The target is a histidine-containing phosphotransfer protein from rosids.

Target sequence: MALPLPALKAQLSNFIQSMFDEGLLDGQFAQIQALQDEANPNFIAEVITSFCTDAERIITELNNYMTQPNVDFSKLESCVHQLKGSSSSIGAQRLKLACADLQQAFNEKDKGRCLQALNIITREYCNLGRKFKTLIQLEKRILANESNQQQQDGYNITGST

Starting binder sequence: MSFFKTEEAKKEFRDLFYKYRSLKKNAPPEDLEELRKMAVPDFNAFFRSYGLEPGGFLYLLFV

All structures and binding outcomes here are computed, and none has been checked by experiment.

In round 1, what does Phe13Pro + Arg14Tyr + Tyr59Glu in the binder do to the predicted strength of the complex?

Result: It weakens it. In the parent sequence, the best design so far, Phe13 rests on target Leu35, and Tyr59 on target Gly85 and Ser86. Binder Arg14 forms a salt bridge with target Asp37, hydrogen-bonds to the Leu35 backbone and lies against Asn40 and Phe43. The variant has no reliable modelled pose. Losing the arginine's charge or putting proline into a helix could each do harm, but the mutations cannot be judged separately.

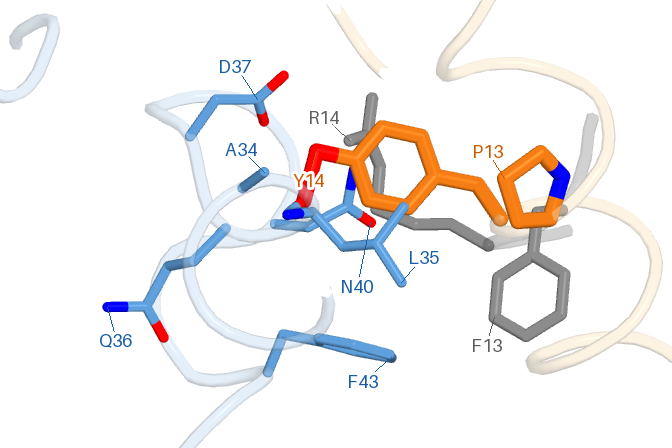
Arg14Tyr and Phe13Pro near target Leu35, Asp37 and Phe43, with old side chains gray, new ones orange and target residues blue. The close-ups each come from a single predicted structure, whose polar contacts are dashed; the text counts only contacts that most of the models share.

True or false for round 2: the Arg14Val + Phe17Leu + Tyr18Phe variant is predicted to bind less tightly than the parent sequence.

Result: True, and again no dependable pose emerges. Binder Phe17 normally covers target Phe43 and Val47, while Tyr18 lies against target Phe43 and Glu46. The substitutions remove a charge, a ring and a hydroxyl from the same face of the first helix, and any of these losses might matter.

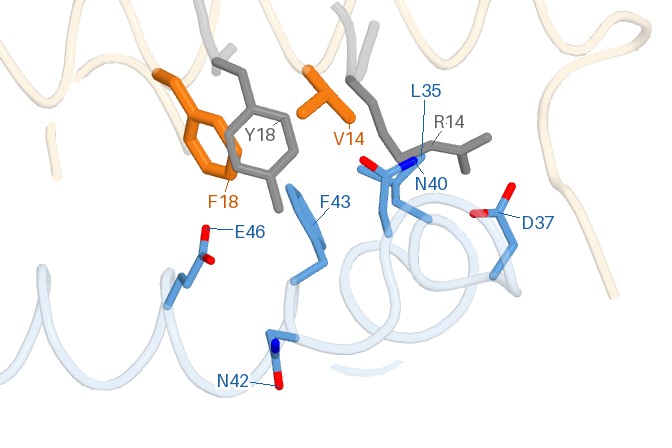
Arg14Val and Tyr18Phe beside target Asp37, Phe43 and Glu46.

Could you assess whether round 3, Lys5Phe + Phe13Ala + Leu60Ser, makes a better or a worse binder in the model?

Result: A better binder, and it becomes the parent sequence. Position 5 has no lasting target contact before or after, and Ala13 still touches target Leu35. Leu60 sat against target Val47, Ser89 and Ile90, with a backbone hydrogen bond to Ser50; Ser60 instead meets Gly85 and bonds through its backbone to Ser89. Binder Tyr18 gains a hydrogen bond to target Glu46, and binder Phe57 reaches target Leu35 as Phe4 leaves it. Smaller side chains may let the binder settle differently, though this round credits no single mutation.

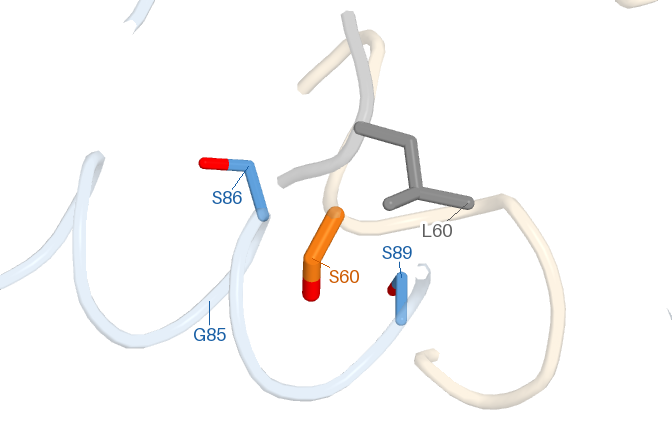
Leu60Ser beside target Gly85, Ser86 and Ser89.

Is the round 4 variant, Arg21Tyr, predicted to be worse at binding than the parent sequence?

Result: No, it is about equivalent, and the parent sequence stays. Binder Arg21 gives up its salt bridge with target Glu46, while the tyrosine lies against Glu46 and Ser50. The new packing may offset the lost charge pair.

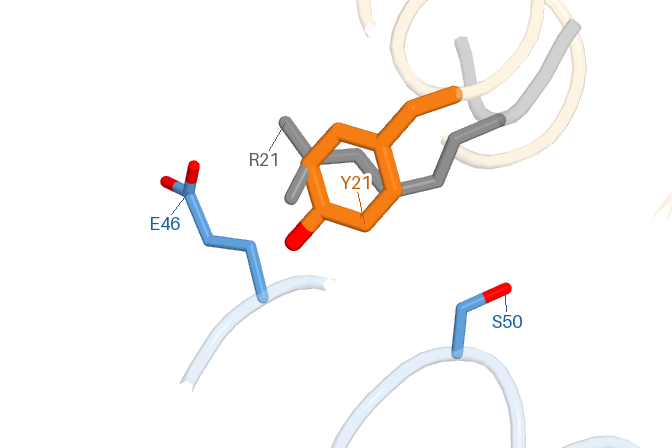
Arg21Tyr near target Glu46 and Ser50.

In round 5, is predicted binding impaired by Glu7Ala?

Result: No, it is preserved, though the mutation is not kept. Binder Glu7 sits near target Asp37, another negative charge, whereas alanine makes no lasting contact. Binder Lys10 gains a hydrogen bond to the target Ala34 backbone. Removing a repulsion sounds helpful, but this one apparently costs little.

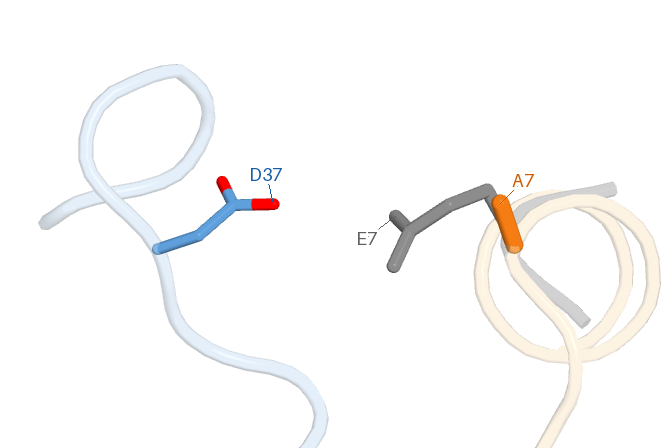
Glu7Ala near target Asp37.

What does Lys10Met, in round 6, do to the modelled strength of the complex?

Result: It weakens it greatly. Binder Lys10 lies against target Leu35, and with methionine the binder finds no reliable placement. Methionine ought to suit a leucine neighbor, so that contact does not explain the loss. The lysine's charged tip may matter.

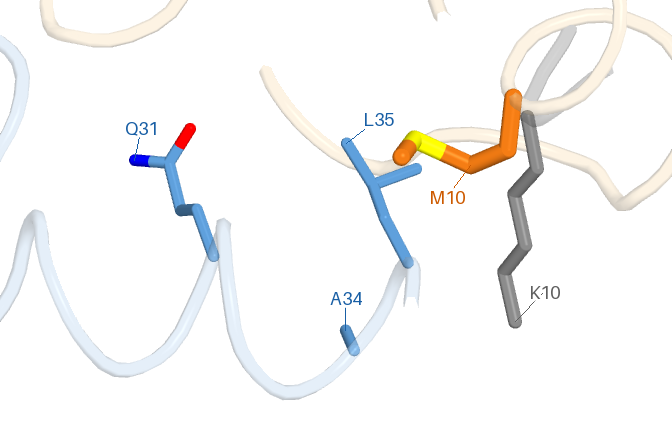
Lys10Met beside target Gln31, Ala34 and Leu35.

True or false for round 7: the Arg14Lys variant is expected to bind less tightly than the parent sequence.

Result: True, and its pose is uncertain. Lysine keeps the positive charge but lacks arginine's flat guanidinium group, which can donate hydrogen bonds in several directions. That shape is probably what lets binder Arg14 engage target Asp37 and the Leu35 backbone together while resting on Phe43.

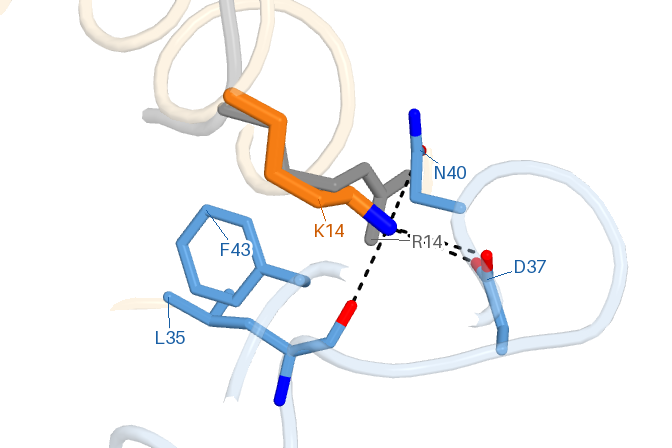
Arg14Lys among target Leu35, Asp37, Asn40 and Phe43.

For round 8, would you judge that Tyr18Met gives a better or a worse predicted binder?

Result: A worse binder. Methionine still lies against target Phe43 and Glu46, but cannot make the tyrosine's hydrogen bond to Glu46. The binder shifts, with its Ala13 leaving target Leu35 and its Leu58 arriving there. A ring with a polar tip seems better suited to this half-oily, half-charged patch.

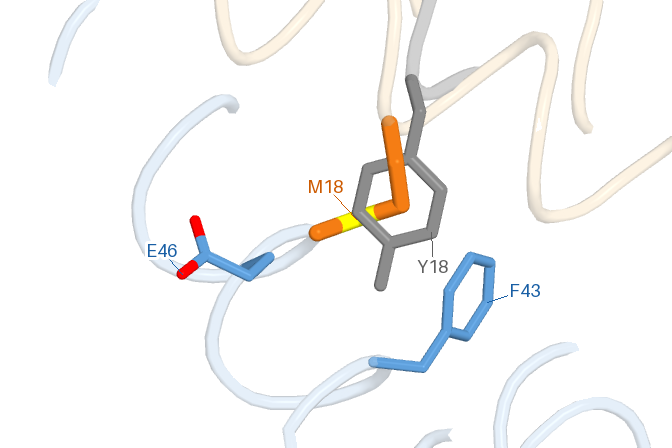
Tyr18Met against target Phe43 and Glu46.

In round 9, is the Arg14Met + Phe17Trp + Lys24Leu variant computed to be worse at binding than the parent sequence?

Result: Yes, much worse, with no trustworthy pose. The mutations remove the salt bridges from binder Arg14 to target Asp37 and from binder Lys24 to target Asp54. They also put a larger ring where Phe17 fits against target Phe43, Glu46, Val47 and Ser50. Lost charges and crowding are both plausible causes.

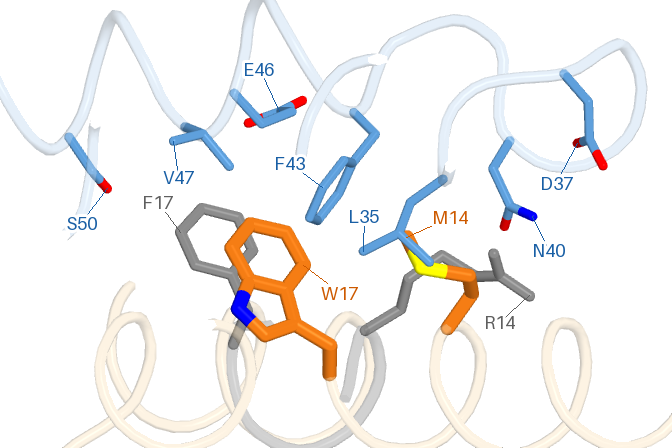
Arg14Met and Phe17Trp near target Asp37, Phe43 and Val47.

Does Phe17Ile impair predicted binding in round 10?

Result: Yes, severely, and the model cannot place the binder with confidence. Isoleucine is hydrophobic too, but it is shorter and branches near the backbone. It probably cannot spread across target Phe43 and Val47 as the flat ring does, so shape seems to count alongside hydrophobicity.

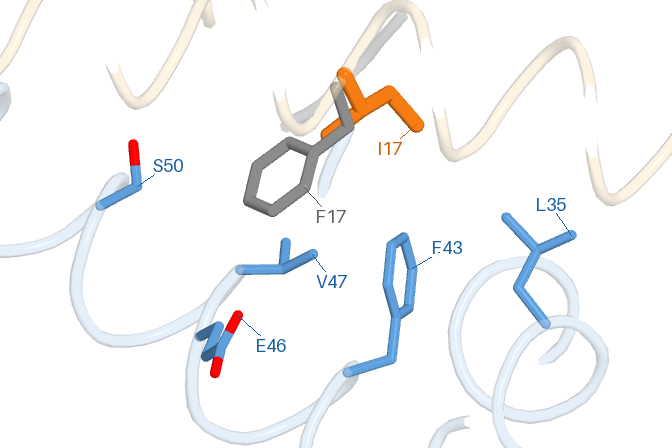
Phe17Ile facing target Phe43, Glu46, Val47 and Ser50.

In round 11, what does Phe3Leu do to the predicted strength of the complex?

Result: Nothing notable, so the parent sequence stays. Phe3, in the binder's opening loop, rests on target Gln31, which leucine only grazes. Meanwhile binder Phe4 regains contact with target Leu35. Either the ring contributes little or its neighbor compensates.

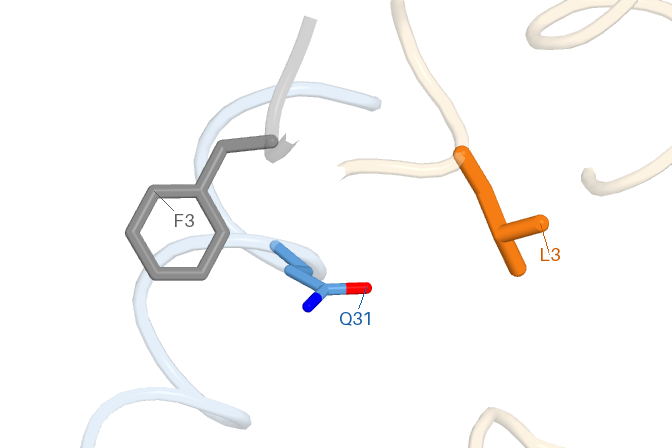
Phe3Leu beside target Gln31.

True or false for round 12: the Phe17Leu + Tyr18Glu + Leu58Lys variant is predicted to bind less tightly than the parent sequence.

Result: True, by a wide margin, and no reliable pose is found. Both binder rings over target Phe43 disappear, and Glu18 would bring a negative charge close to target Glu46. Binder Leu58 only brushed target Leu35 and Ser89, so the ring losses are the likelier cause, although neither is isolated here.

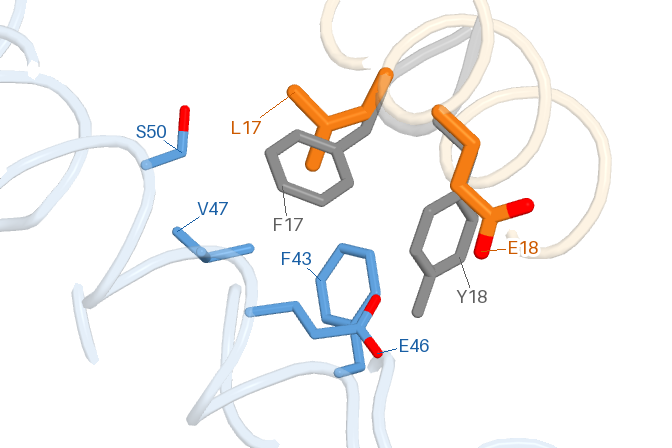
Phe17Leu and Tyr18Glu near target Phe43, Glu46 and Val47.

Could you say whether round 13, Phe17Gln + Arg21Thr + Phe57Tyr, yields a better or a worse binder in the model?

Result: A far worse binder, without a dependable pose. Gln17 offers a polar group to target Phe43 and Val47, and Thr21 cannot form the salt bridge with target Glu46. Tyr57 adds a hydroxyl to a ring that nestles against target Gln31, Ile32 and Leu35. Given round 10, losing Phe17 could be enough, which leaves the effect of Tyr57 unknown.

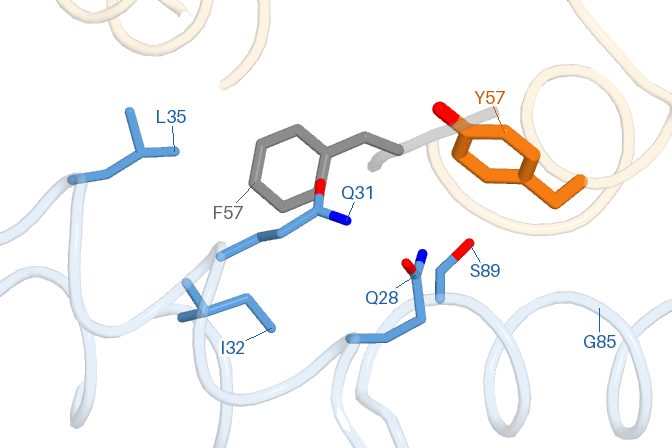
Phe57Tyr near target Gln31, Ile32 and Leu35.

Is the round 14 variant, Arg14Leu, expected to be worse at binding than the parent sequence?

Result: Yes, much worse, and its placement is unresolved. Leucine could in principle lie against target Phe43, but its side chain can neither pair with Asp37 nor bond to the Leu35 backbone. Together with the lysine result, this suggests the site needs both arginine's charge and its geometry.

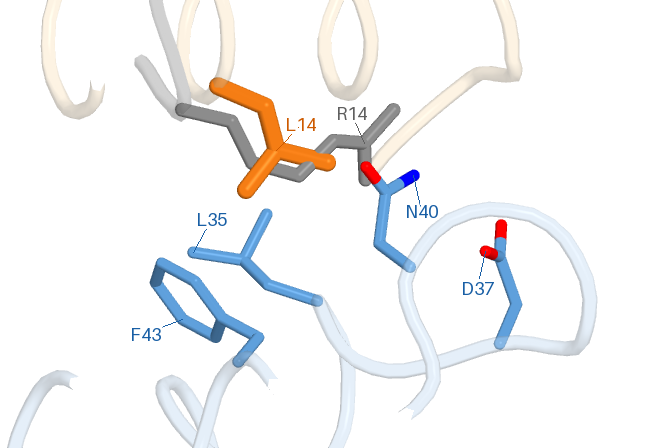
Arg14Leu among target Leu35, Asp37, Asn40 and Phe43.

In round 15, is predicted binding impaired by Val63Pro?

Result: Not at all; it is greatly enhanced, and the variant becomes the parent sequence. Val63, at the binder's tail, touched target Asp54, Ile58 and Gln82 in the starting design but has no lasting contact in the round 3 design. Proline settles against those same residues. The pose shifts, and binder Phe57 gains a backbone-to-backbone hydrogen bond with target Ser89. Proline's ring restricts the backbone, which may hold a loose end in place.

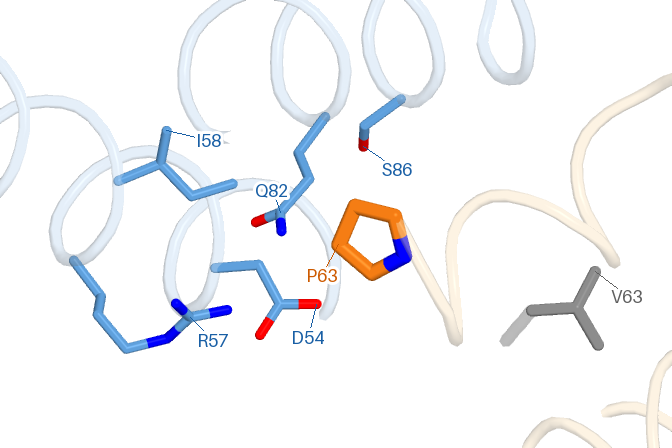
Val63Pro beside target Asp54, Ile58 and Gln82.

What does Tyr59Arg do to the modelled strength of the complex in round 16?

Result: It weakens it. Both side chains only skim target Ser89, so their direct contacts explain little. However, the backbone bond between binder Phe57 and target Ser89 disappears, suggesting that Tyr59 helps position the binder's third helix.

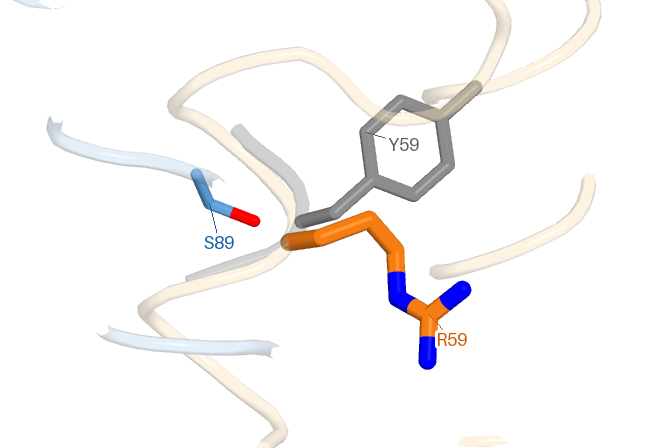
Tyr59Arg near target Ser89.

True or false for round 17: the Ser60Leu variant is predicted to bind less tightly than the parent sequence.

Result: True, far less tightly. Binder Ser60 sits lightly by target Asp54, Ser86, Ser89 and Ile90. Leucine presses against target Val47, Phe51, Ser89 and Ile90 and makes a backbone hydrogen bond to Ser50. Yet binder Phe57 loses target Ile32 and Val47, and its backbone bond to Ser89 gives way to one from binder Gly56. Leucine appears to gain its contacts at the expense of a more valuable anchor.

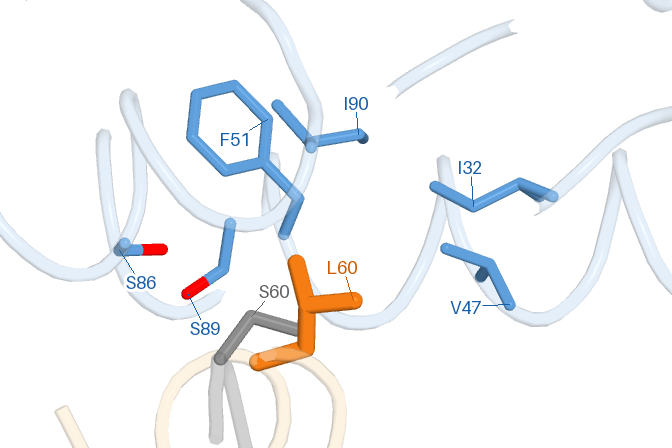
Ser60Leu among target Val47, Phe51, Ser89 and Ile90.

For round 18, could you assess whether Met1Asp + Arg21Ala + Ser60Leu makes a better or a worse predicted binder?

Result: A worse binder. Position 1 stays clear of the target, and Ala21 gives up the salt bridge with target Glu46. Leu60 again lodges by target Val47, Phe51 and Ile90, and binder Gly56 replaces Phe57 as the backbone partner of target Ser89. Phe57 keeps its side-chain packing this time, which may be why the drop is smaller than in round 17.

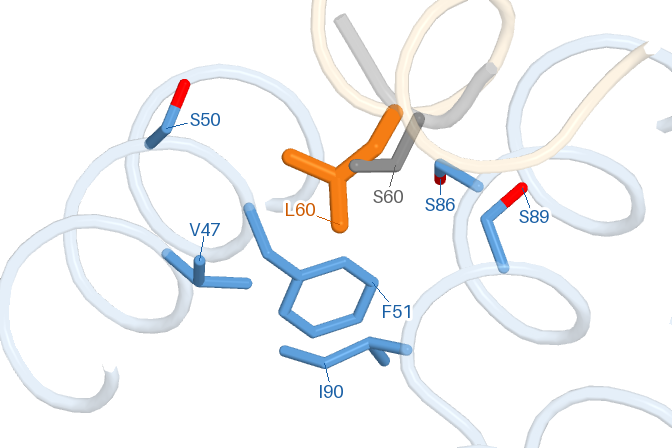
Ser60Leu near target Val47, Ser50, Phe51 and Ile90.

In round 19, is the Phe3Ile + Gly55Gln + Ser60Leu variant computed to be worse at binding than the parent sequence?

Result: Yes, much worse. Binder Ile3 just grazes target Gln31, and position 55 swaps a faint contact with Gln31 for one with target Ser89. Leu60 lies against target Val47, Ser89 and Ile90, while binder Phe57 again loses Ile32, Val47 and its Ser89 bond. The resemblance to round 17 points to the leucine.

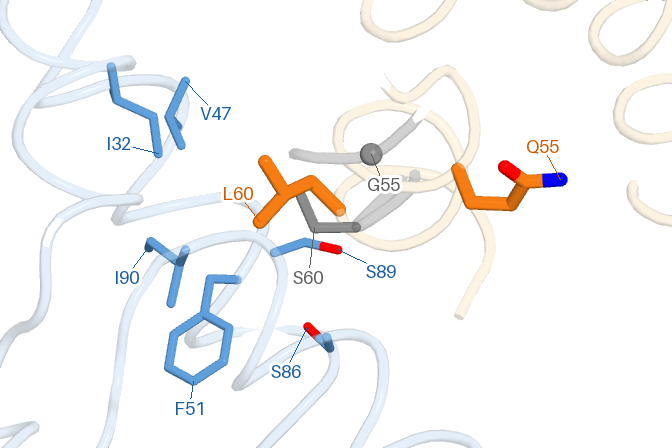
Ser60Leu and Gly55Gln with target Ile32, Val47, Ser89 and Ile90.

The best design overall comes from round 15 and carries Lys5Phe + Phe13Ala + Leu60Ser + Val63Pro. It has a confidently modelled interface and is predicted to bind far better than the starting design.

Final binder sequence: MSFFFTEEAKKEARDLFYKYRSLKKNAPPEDLEELRKMAVPDFNAFFRSYGLEPGGFLYSLFP

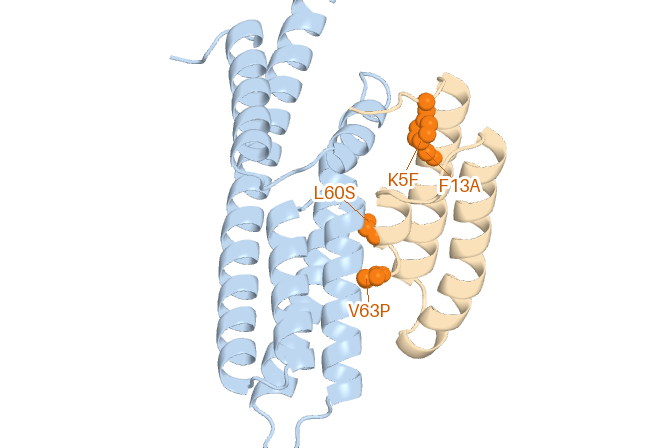
The whole final complex, with the target pale blue, the binder pale orange and side chains that differ from the start as orange spheres.

The predictions favor a binder that covers the target's hydrophobic patch of Ile32, Leu35, Phe43 and Val47 with aromatic rings and meets the nearby acids with polar partners. In the binder's first helix, that means arginine at 14 for target Asp37 and the Leu35 backbone, phenylalanine at 17 over Phe43 and Val47, tyrosine at 18 for Glu46, and lysine at 10 beside Leu35. Binder Lys24 pairs with target Asp54, though it is never tested alone.

At the binder's other end, the models favor Phe57 seated on the hydrophobic patch with its backbone bonded to target Ser89, tyrosine at 59, a small serine at 60, and proline at 63 against target Asp54, Ile58 and Gln82. Binder positions 3, 7 and 21 tolerate the single mutations tried. The changes to avoid, by these predictions, are replacing Arg14 even with lysine, trading the rings at 17 and 18 for aliphatic chains, and putting methionine at 10, arginine at 59 or leucine at 60.